Designing a nanobody against an archaeal OB-fold protein

The target is the Zn-ribbon domain-containing OB-fold protein from a Nitrososphaerota archaeon.

Target sequence: MTIKERLTSLRDARTWEDKIPFHYEYTAGEAGERFLRGLIDGKILGARCENCQLTYLPPKMYCTNCFREIASFRDLGLKGRIAALTEAYVDFAGERVEKPYLIAFVTFADAKGGIIQRVTGSKPRIGSRVVARLKPRERRTGAITDILSFVVER

Starting nanobody, numbered sequentially along the chain: QVQLVESGGGLVQPGGSLRLSCAASGSSGIFHTMGWYRQAPGEQRESVASMGRFGRPYYADSVKGRFTISRDNAKNTVALQMNSLKPEDTAVYYCHAELSIFIFEFDYWGQGTQVTVSS

Folding the sequences together gives this model.
Amino acid sequence: MTIKERLTSLRDARTWEDKIPFHYEYTAGEAGERFLRGLIDGKILGARCENCQLTYLPPKMYCTNCFREIASFRDLGLKGRIAALTEAYVDFAGERVEKPYLIAFVTFADAKGGIIQRVTGSKPRIGSRVVARLKPRERRTGAITDILSFVVER
Amino acid sequence: QVQLVESGGGLVQPGGSLRLSCAASGSSGIFHTMGWYRQAPGEQRESVASMGRFGRPYYADSVKGRFTISRDNAKNTVALQMNSLKPEDTAVYYCHAELSIFIFEFDYWGQGTQVTVSS
């Protein structure tokens, strides 16, 4: 079975892909770079429009309410909630994984949007409180994968 | 398909210098980590130095102060300037790169280049 045949099979059964934003890019523009640099420092940064008092995650360059350029950022902390949850059975190359894993859309208090990442821990469900588990400081490089997973709080 | 090609290895006397270079091809994105590992005969492959896309370097304690890593994100290249070389630096040096796509990480390895420090 080739990778192409594997990917074709994934396309036929990819309901979970339809629930995850396909163009969720954390590296777009200076706001995306600021977000990734924040991960090195152990922070999840949101872009704060001071005019509208709205905070966006991932950070945006412009406020979608007033259209002003956003120059302020806020540390949202590492605690969030599962707003959407799905089970994945394949890796990026379309190969079936030995053990299925959970992917969640995690939202944060006082921010619009959220982060898509693996979730682990006891009985994850929509509404569960979670805490970001990061790579050790010396292994962080400014990538979304600096967040290893969100872990359910007990 | 990602390929990593090393160059710059060779034979040098103790106290000498070499500059390793690695060029990456076949990626549409910026590698979040590029760096160097080495393996001496009969030993485990060990990390030597690495650098993230934002320029933060890491060095193994055994090479700190003697080796300098640099990278050019636009060219997808990483280089290792090795000064004050010692016989214990003798090894095959492997270029290593990590790519993060969505929530997945991928590791890529070069074929290796021999560095020999001997009289």
């Amino acid at each position: 079975m080739t990778i192409k045949e594997r990917l074709t099979s994934l396309r036929d059964a990819r309901t979970w892909e339809d629930k995850i934003p396909f163009h969720y890019e954390y590296t777009a523009g200076e706001a995306g770079e600021r977000f990734l640099r924040g991960l090195i420092d152990g922070k999840i940064l949101g872009a704060r429009c001071e005019n509208c008092q709205l905070t966006y995650l991932p950070p945006k360059m412009y406020c979608t309410n007033c259209f002003r350029e956003i120059a302020s950022f806020r540390d949202l902390g590492l605690k969030g909630r599962i707003a959407a949850l799905t089970e994945a059975y394949v890796d990026f190359a379309g190969e079936r994984v030995e053990k299925p894993y959970l992917i969640a859309f995690v939202t944060f208090a006082d921010a619009k949007g959220g982060i898509i990442q693996r979730v682990t821990g006891s009985k994850p469900r929509i509404g569960s409180r979670v805490v970001a588990r990061l790579k050790p400081r010396e292994r962080r490089t400014g990538a979304i994968t600096d967040i290893l997973s969100f872990v359910v709080e007990r | 398909q990602v390929q990593l090609v090393e160059s710059g290895g060779g034979l040098v006397q103790p106290g000498g210098s070499l500059r390793l270079s690695c060029a990456a091809s076949g990626s549409s994105g910026i590698f979040h980590t590029m760096g160097w590992y080495r393996q001496a005969p009969g030993e485990q492959r060990e990390s030597v130095a690495s650098m993230g896309r934002f320029g933060r370097p890491y060095y193994a304690d055994s090479v700190k102060g003697r080796f300098t890593i640099s990278r050019d994100n636009a060219k997808n290249t990483v280089a290792l300037q090795m000064n004050s070389l010692k016989p214990e630096d003798t090894a095959v040096y492997y270029c290593h790169a990590e790519l993060s796509i969505f929530i997945f990480e991928f590791d890529y390895w070069g074929q290796g280049t021999q560095v020999t420090v001997s009289s």

All the structures and binding effects described here are computed, and none has been measured.

Q: Which bin does the prediction put p.Phe104Leu, in the nanobody's CDR3, into: stronger binder, weaker binder or no change?

A: Weaker binder. Phe104 rests against target Asp91, Phe92 and Tyr101, whereas the leucine candidate cannot be placed reliably. A flat ring probably suits these aromatic neighbours better than a smaller, branched chain.

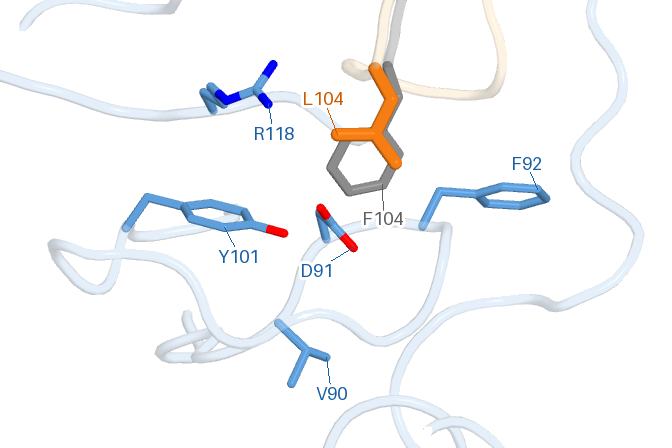
The p.Phe104Leu candidate, laid onto the earlier pose near target Asp91, Phe92 and Tyr101, with the old side chain gray, the new one orange and target residues blue. These views use one predicted model apiece and draw its polar contacts as dashes; a bond that most other predictions lack is treated as absent in the text.

Q: Does p.Ile101Asn, also in CDR3, hurt predicted binding?

A: Yes, it hurts. Ile101 lies against target Phe92, and with asparagine the complex becomes uncertain. A polar amide is presumably a poor partner for that greasy ring.

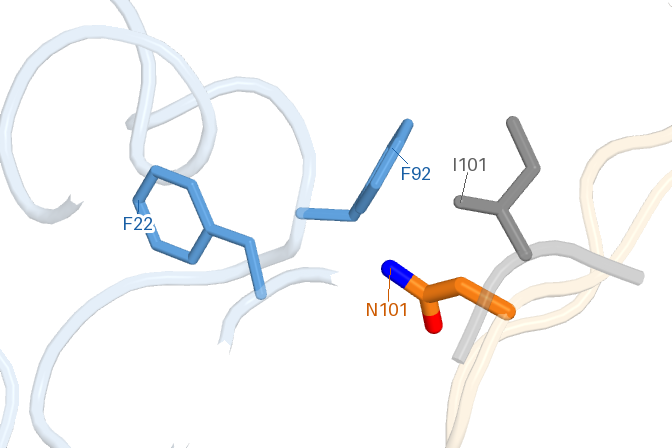
The p.Ile101Asn edit with target Phe22 and Phe92.

Q: Is the modelled interaction likely to be reinforced by p.Phe54Leu in CDR2?

A: No, it is likely undermined. Phe54 covers target Glu33, Leu36 and Arg37 on a helix, along with Gly142. The leucine candidate finds no dependable binding position, which suggests that this patch needs the ring's breadth as well as its hydrophobicity.

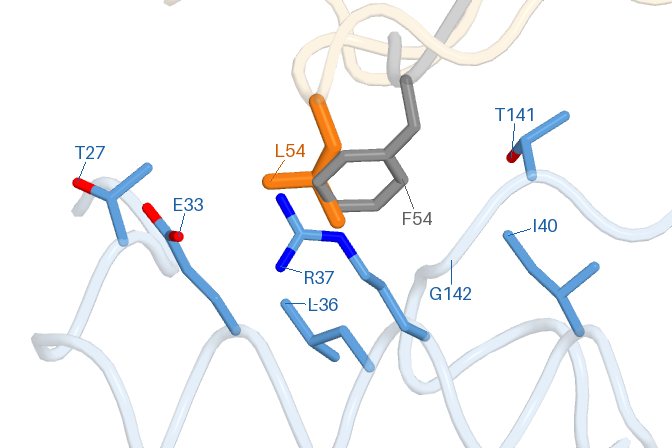
The p.Phe54Leu edit with target Glu33, Leu36, Arg37 and Gly142.

Q: Assume p.His32Arg is introduced in CDR1. Is binding predicted to drop?

A: No, it is predicted to stay about level. His32 touches target Thr141 and Ala143. Arginine keeps the Ala143 contact and hydrogen-bonds to Thr141, but brings positive charge near target Lys135. Elsewhere, binder Ile103 loses its backbone hydrogen bond to target Arg118, while binder Arg56 escapes the like charge of target Arg137. Gains and losses may cancel.

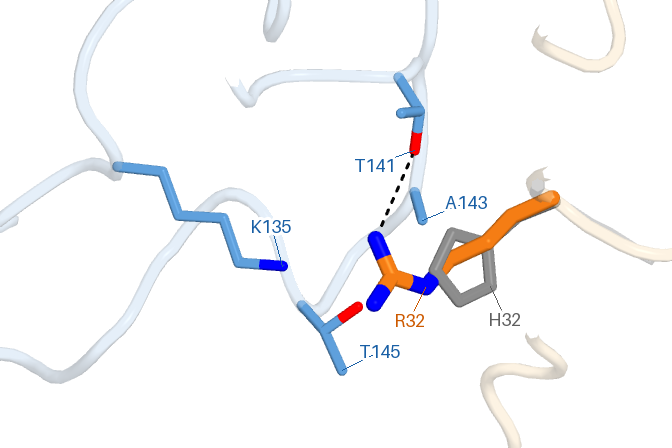
The p.His32Arg edit with target Lys135, Thr141 and Ala143.

Q: Stronger, weaker or unchanged: what is the prediction for p.Arg56Lys in CDR2?

A: Essentially unchanged, so the starting nanobody remains the best design so far. Arg56 leans on target Ile40 but sits near the positive Arg137, and lysine makes no lasting contact. Giving up both a useful contact and a repulsion plausibly costs little.

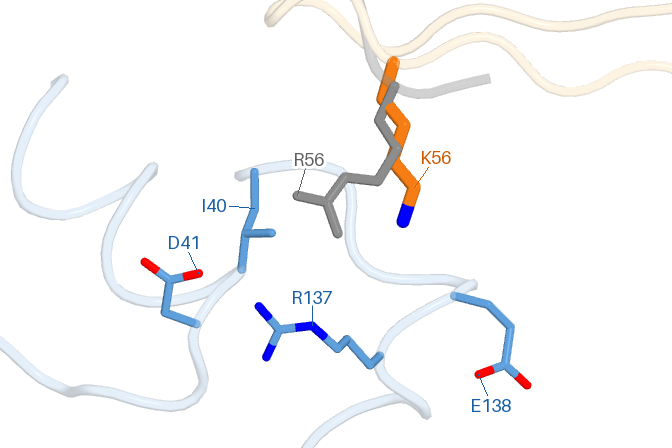
The p.Arg56Lys edit with target Ile40 and Arg137.

Q: Is p.Phe106Val, in CDR3, expected to hurt binding?

A: No, it is expected to help, and it joins the best design so far. Valine keeps the contact that phenylalanine makes with target Phe92, and binder Phe102 now also reaches target Ile103. A compact hydrophobic group may let the loop settle more closely.

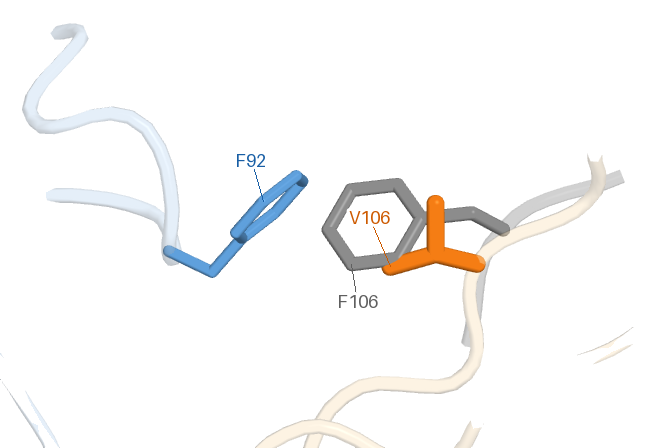
The p.Phe106Val edit with target Phe92.

Q: Does the model have p.Phe54Asp, in CDR2, reinforcing the interaction?

A: No, it is predicted to undermine it severely. In the best design so far, Phe54 spans target Glu33, Leu36, Arg37, Ile40 and Gly142; with aspartate, no trustworthy arrangement emerges. Like leucine, aspartate lacks the ring, and it probably also forces a charge against hydrophobic side chains and the acidic Glu33.

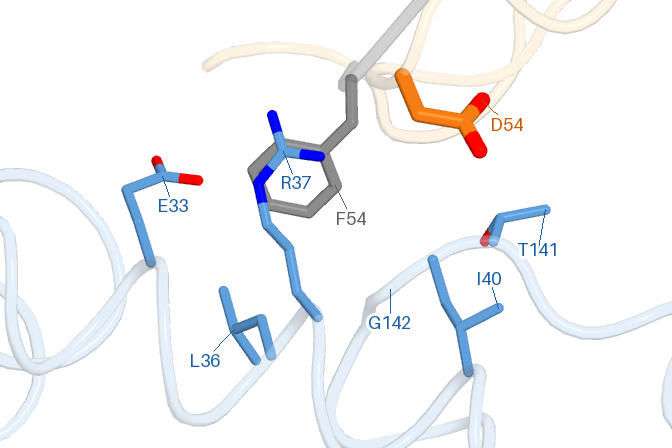
The p.Phe54Asp edit with target Glu33, Leu36, Arg37 and Ile40.

Q: Suppose CDR3 takes p.Val106Asn. Is binding predicted to drop?

A: Yes, it is predicted to drop, so valine stays. Asparagine only grazes target Phe92, which valine contacts well, and binder Phe102 loses touch with target Trp16 and Ile103. The two residues are similar in size, so valine's advantage seems to depend on being nonpolar as well as compact.

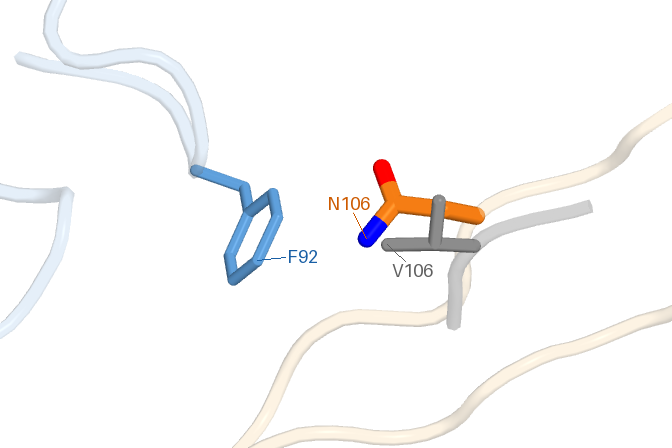
The p.Val106Asn edit with target Phe92.

Q: Sort p.Glu105Asp, in CDR3, by predicted effect: stronger binder, weaker binder or no change?

A: Stronger binder, and the edit is carried forward. Both acids form a salt bridge with target Lys135 and touch Thr145. Aspartate also hydrogen-bonds to Thr145, a bond that glutamate makes in the starting design but lacks in the Val106 background. The shorter chain may serve both partners better, even though binder Phe102 loses its contact with target Trp16.

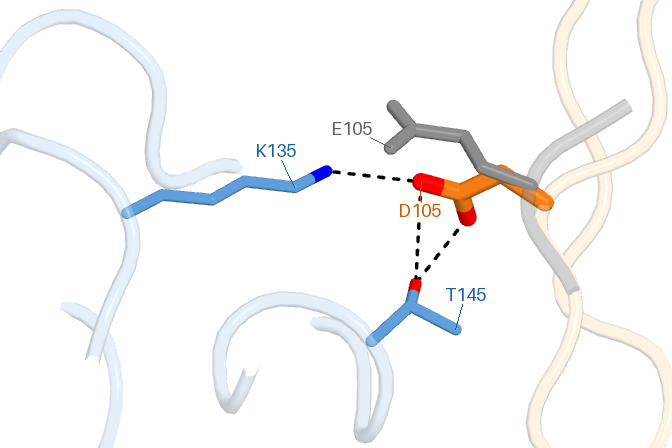
The p.Glu105Asp edit with target Lys135 and Thr145.

Q: Does p.Phe102Lys, in CDR3, hurt binding in the model?

A: Yes, modelled binding suffers. Phe102 nestles against Ile103 and Ile116 on the target's strands, while lysine leaves both and touches target Phe22 instead. The two isoleucines offer nothing to a charged group, which likely explains the shift.

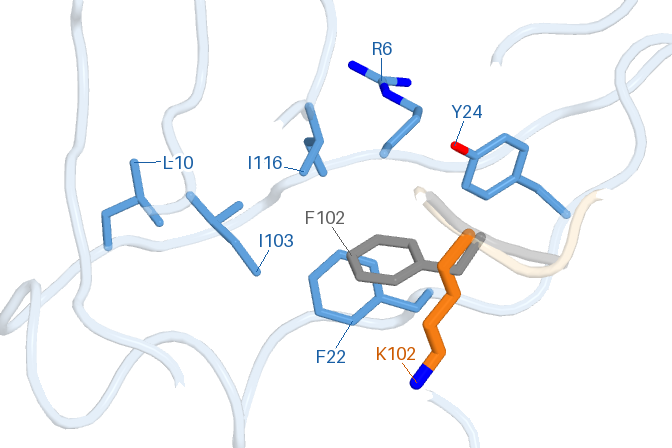
The p.Phe102Lys edit with target Phe22, Ile103 and Ile116.

Q: Is p.Ser100Phe, in CDR3, likely to reinforce the computed interaction?

A: No, it likely undermines it badly. Ser100 only brushes target Ala143, Ile144 and Thr145, and the phenylalanine candidate has no convincing fit to the target. Light contact need not mean spare room: the ring is probably too bulky here.

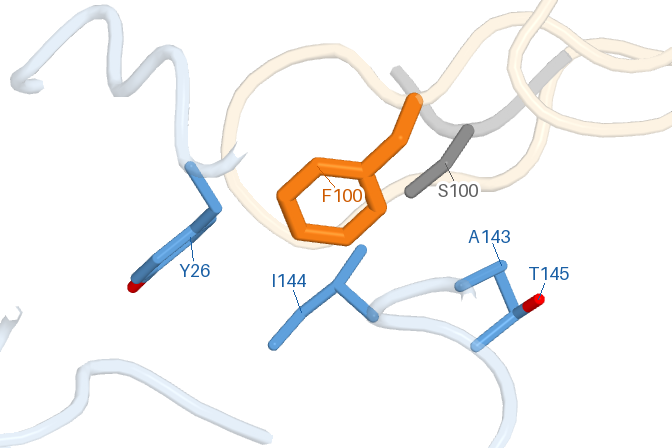
The p.Ser100Phe edit with target Ala143, Ile144 and Thr145.

Q: Assume p.Phe104Leu is introduced into a CDR3 that now carries Asp105 and Val106. Is binding predicted to drop?

A: Yes, it is again predicted to drop. Phe104 here touches target Asp91, Phe92, Tyr101 and Arg118. Leucine holds on to Asp91 and Phe92 but loses the two strand residues, consistent with the ring having greater reach.

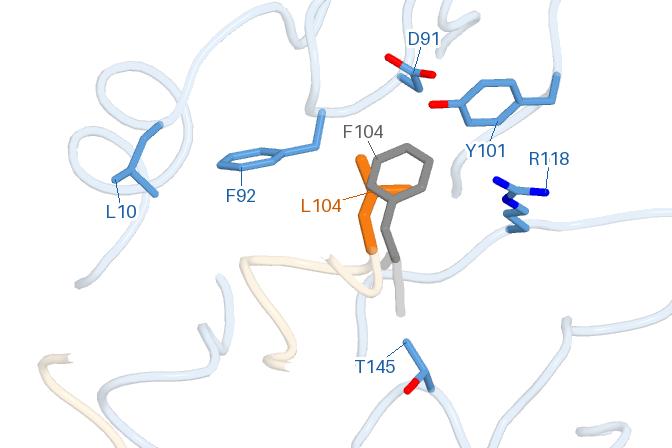
The p.Phe104Leu edit with target Asp91, Phe92, Tyr101 and Arg118.

Q: Where does the prediction place p.Gly29Asp, in CDR1: stronger, weaker or no change?

A: No real change, and the edit is not kept. Neither glycine nor aspartate stays in contact with the target, so the position appears peripheral. Binder Phe102 picks up a contact with target Leu7, without evident benefit.

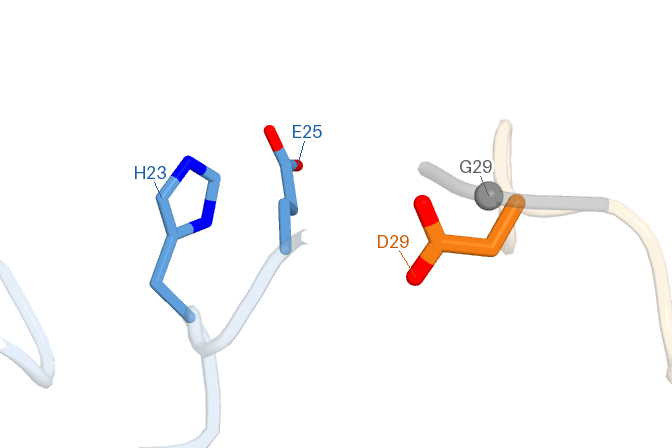
The p.Gly29Asp edit with target His23 and Glu25.

Q: Does p.Ser100Ala, in CDR3, hurt predicted binding?

A: No, it helps, and it enters the best design so far. Alanine skims target Ala143, Ile144 and Thr145 just as serine does, so the local contacts do not explain the gain. Binder Arg56 no longer sits near the like-charged target Arg137, which may contribute. Set beside phenylalanine, the result suggests that this position should stay small.

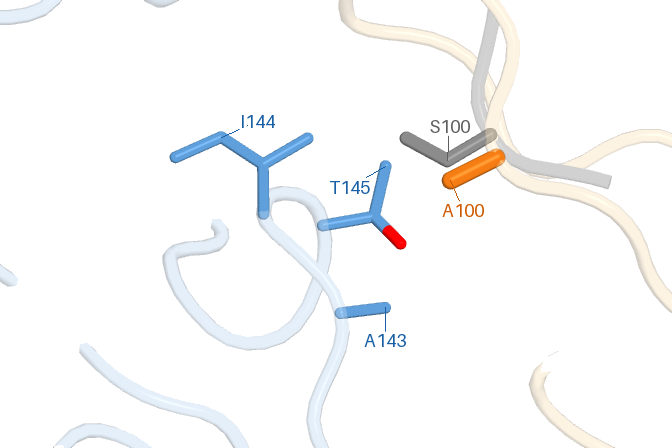
The p.Ser100Ala edit with target Ala143, Ile144 and Thr145.

Q: Is the modelled interaction likely to be reinforced by p.His32Asn in CDR1?

A: No, it is likely left much as it is, and histidine stays. His32 now hydrogen-bonds to target Thr141 and touches both it and Ala143; asparagine retains only Ala143. Binder Phe54 loses target Gly142, but binder Arg53 gains a hydrogen bond to that residue's backbone and a contact with target Leu36. As with arginine at position 32, rearrangements seem to offset one another.

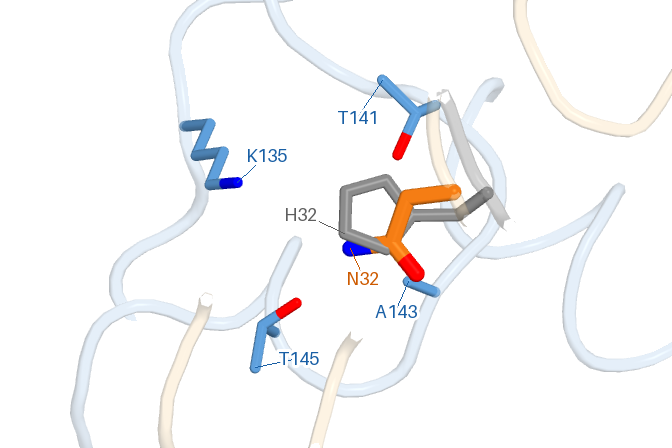
The p.His32Asn edit with target Thr141 and Ala143.

Q: Suppose p.Gly52Ile is introduced in CDR2. Is binding predicted to drop?

A: No, it is predicted to rise, and the edit is kept. Gly52 scarcely reaches target Thr141, whereas isoleucine sits against it, and binder Arg56 gains a hydrogen bond to the backbone of target Arg140. The added side chain probably fills a gap beside this target loop.

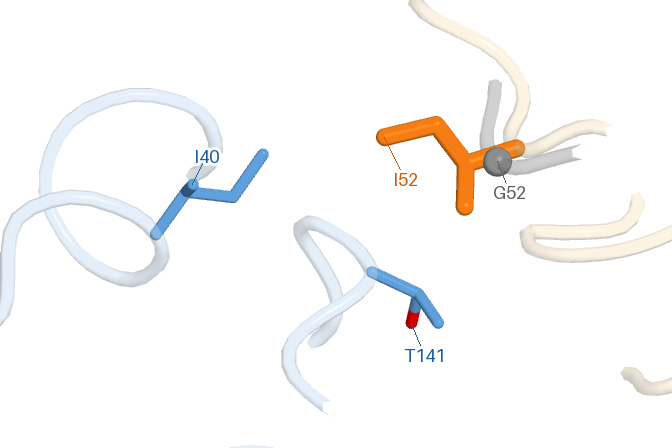
The p.Gly52Ile edit with target Ile40 and Thr141.

The best design overall combines p.Gly52Ile, p.Ser100Ala, p.Glu105Asp and p.Phe106Val. It is predicted to bind far better than the starting nanobody, and its interface is modelled with confidence.

Final sequence: QVQLVESGGGLVQPGGSLRLSCAASGSSGIFHTMGWYRQAPGEQRESVASMIRFGRPYYADSVKGRFTISRDNAKNTVALQMNSLKPEDTAVYYCHAELAIFIFDVDYWGQGTQVTVSS

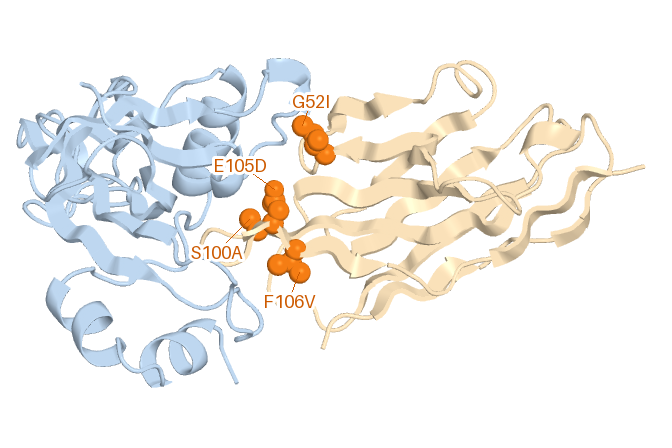
The whole final complex, with the target pale blue, the binder pale orange and the side chains that differ from the start as orange spheres.

What does this target want from a binder? The predictions favor a hydrophobic stretch in CDR3. In the final model, binder Ile101 meets target Ile3, and binder Phe102 meets target Ile3, Leu7, Ile103 and Ile116. The binder's own Ile103, never varied, lies along the target's strands with a backbone hydrogen bond to Arg118. Target Phe92 is best served by a ring at binder position 104 and a compact nonpolar side chain at 106. Position 105 favors a short acid for target Lys135 and Thr145, and position 100 a very small residue.

In CDR2, the predictions favor phenylalanine at 54, against target Leu36, Arg37 and Gly142, and isoleucine at 52, against target Thr141. Binder Arg53, also unvaried, ends up in a salt bridge with target Glu33. Positions 29, 32 and 56 tolerate the substitutions tried but gain nothing from them. The changes to avoid, on these predictions, are leucine in place of the ring at 54 or 104, polar or charged side chains at 54, 101, 102 or 106, and bulk at 100.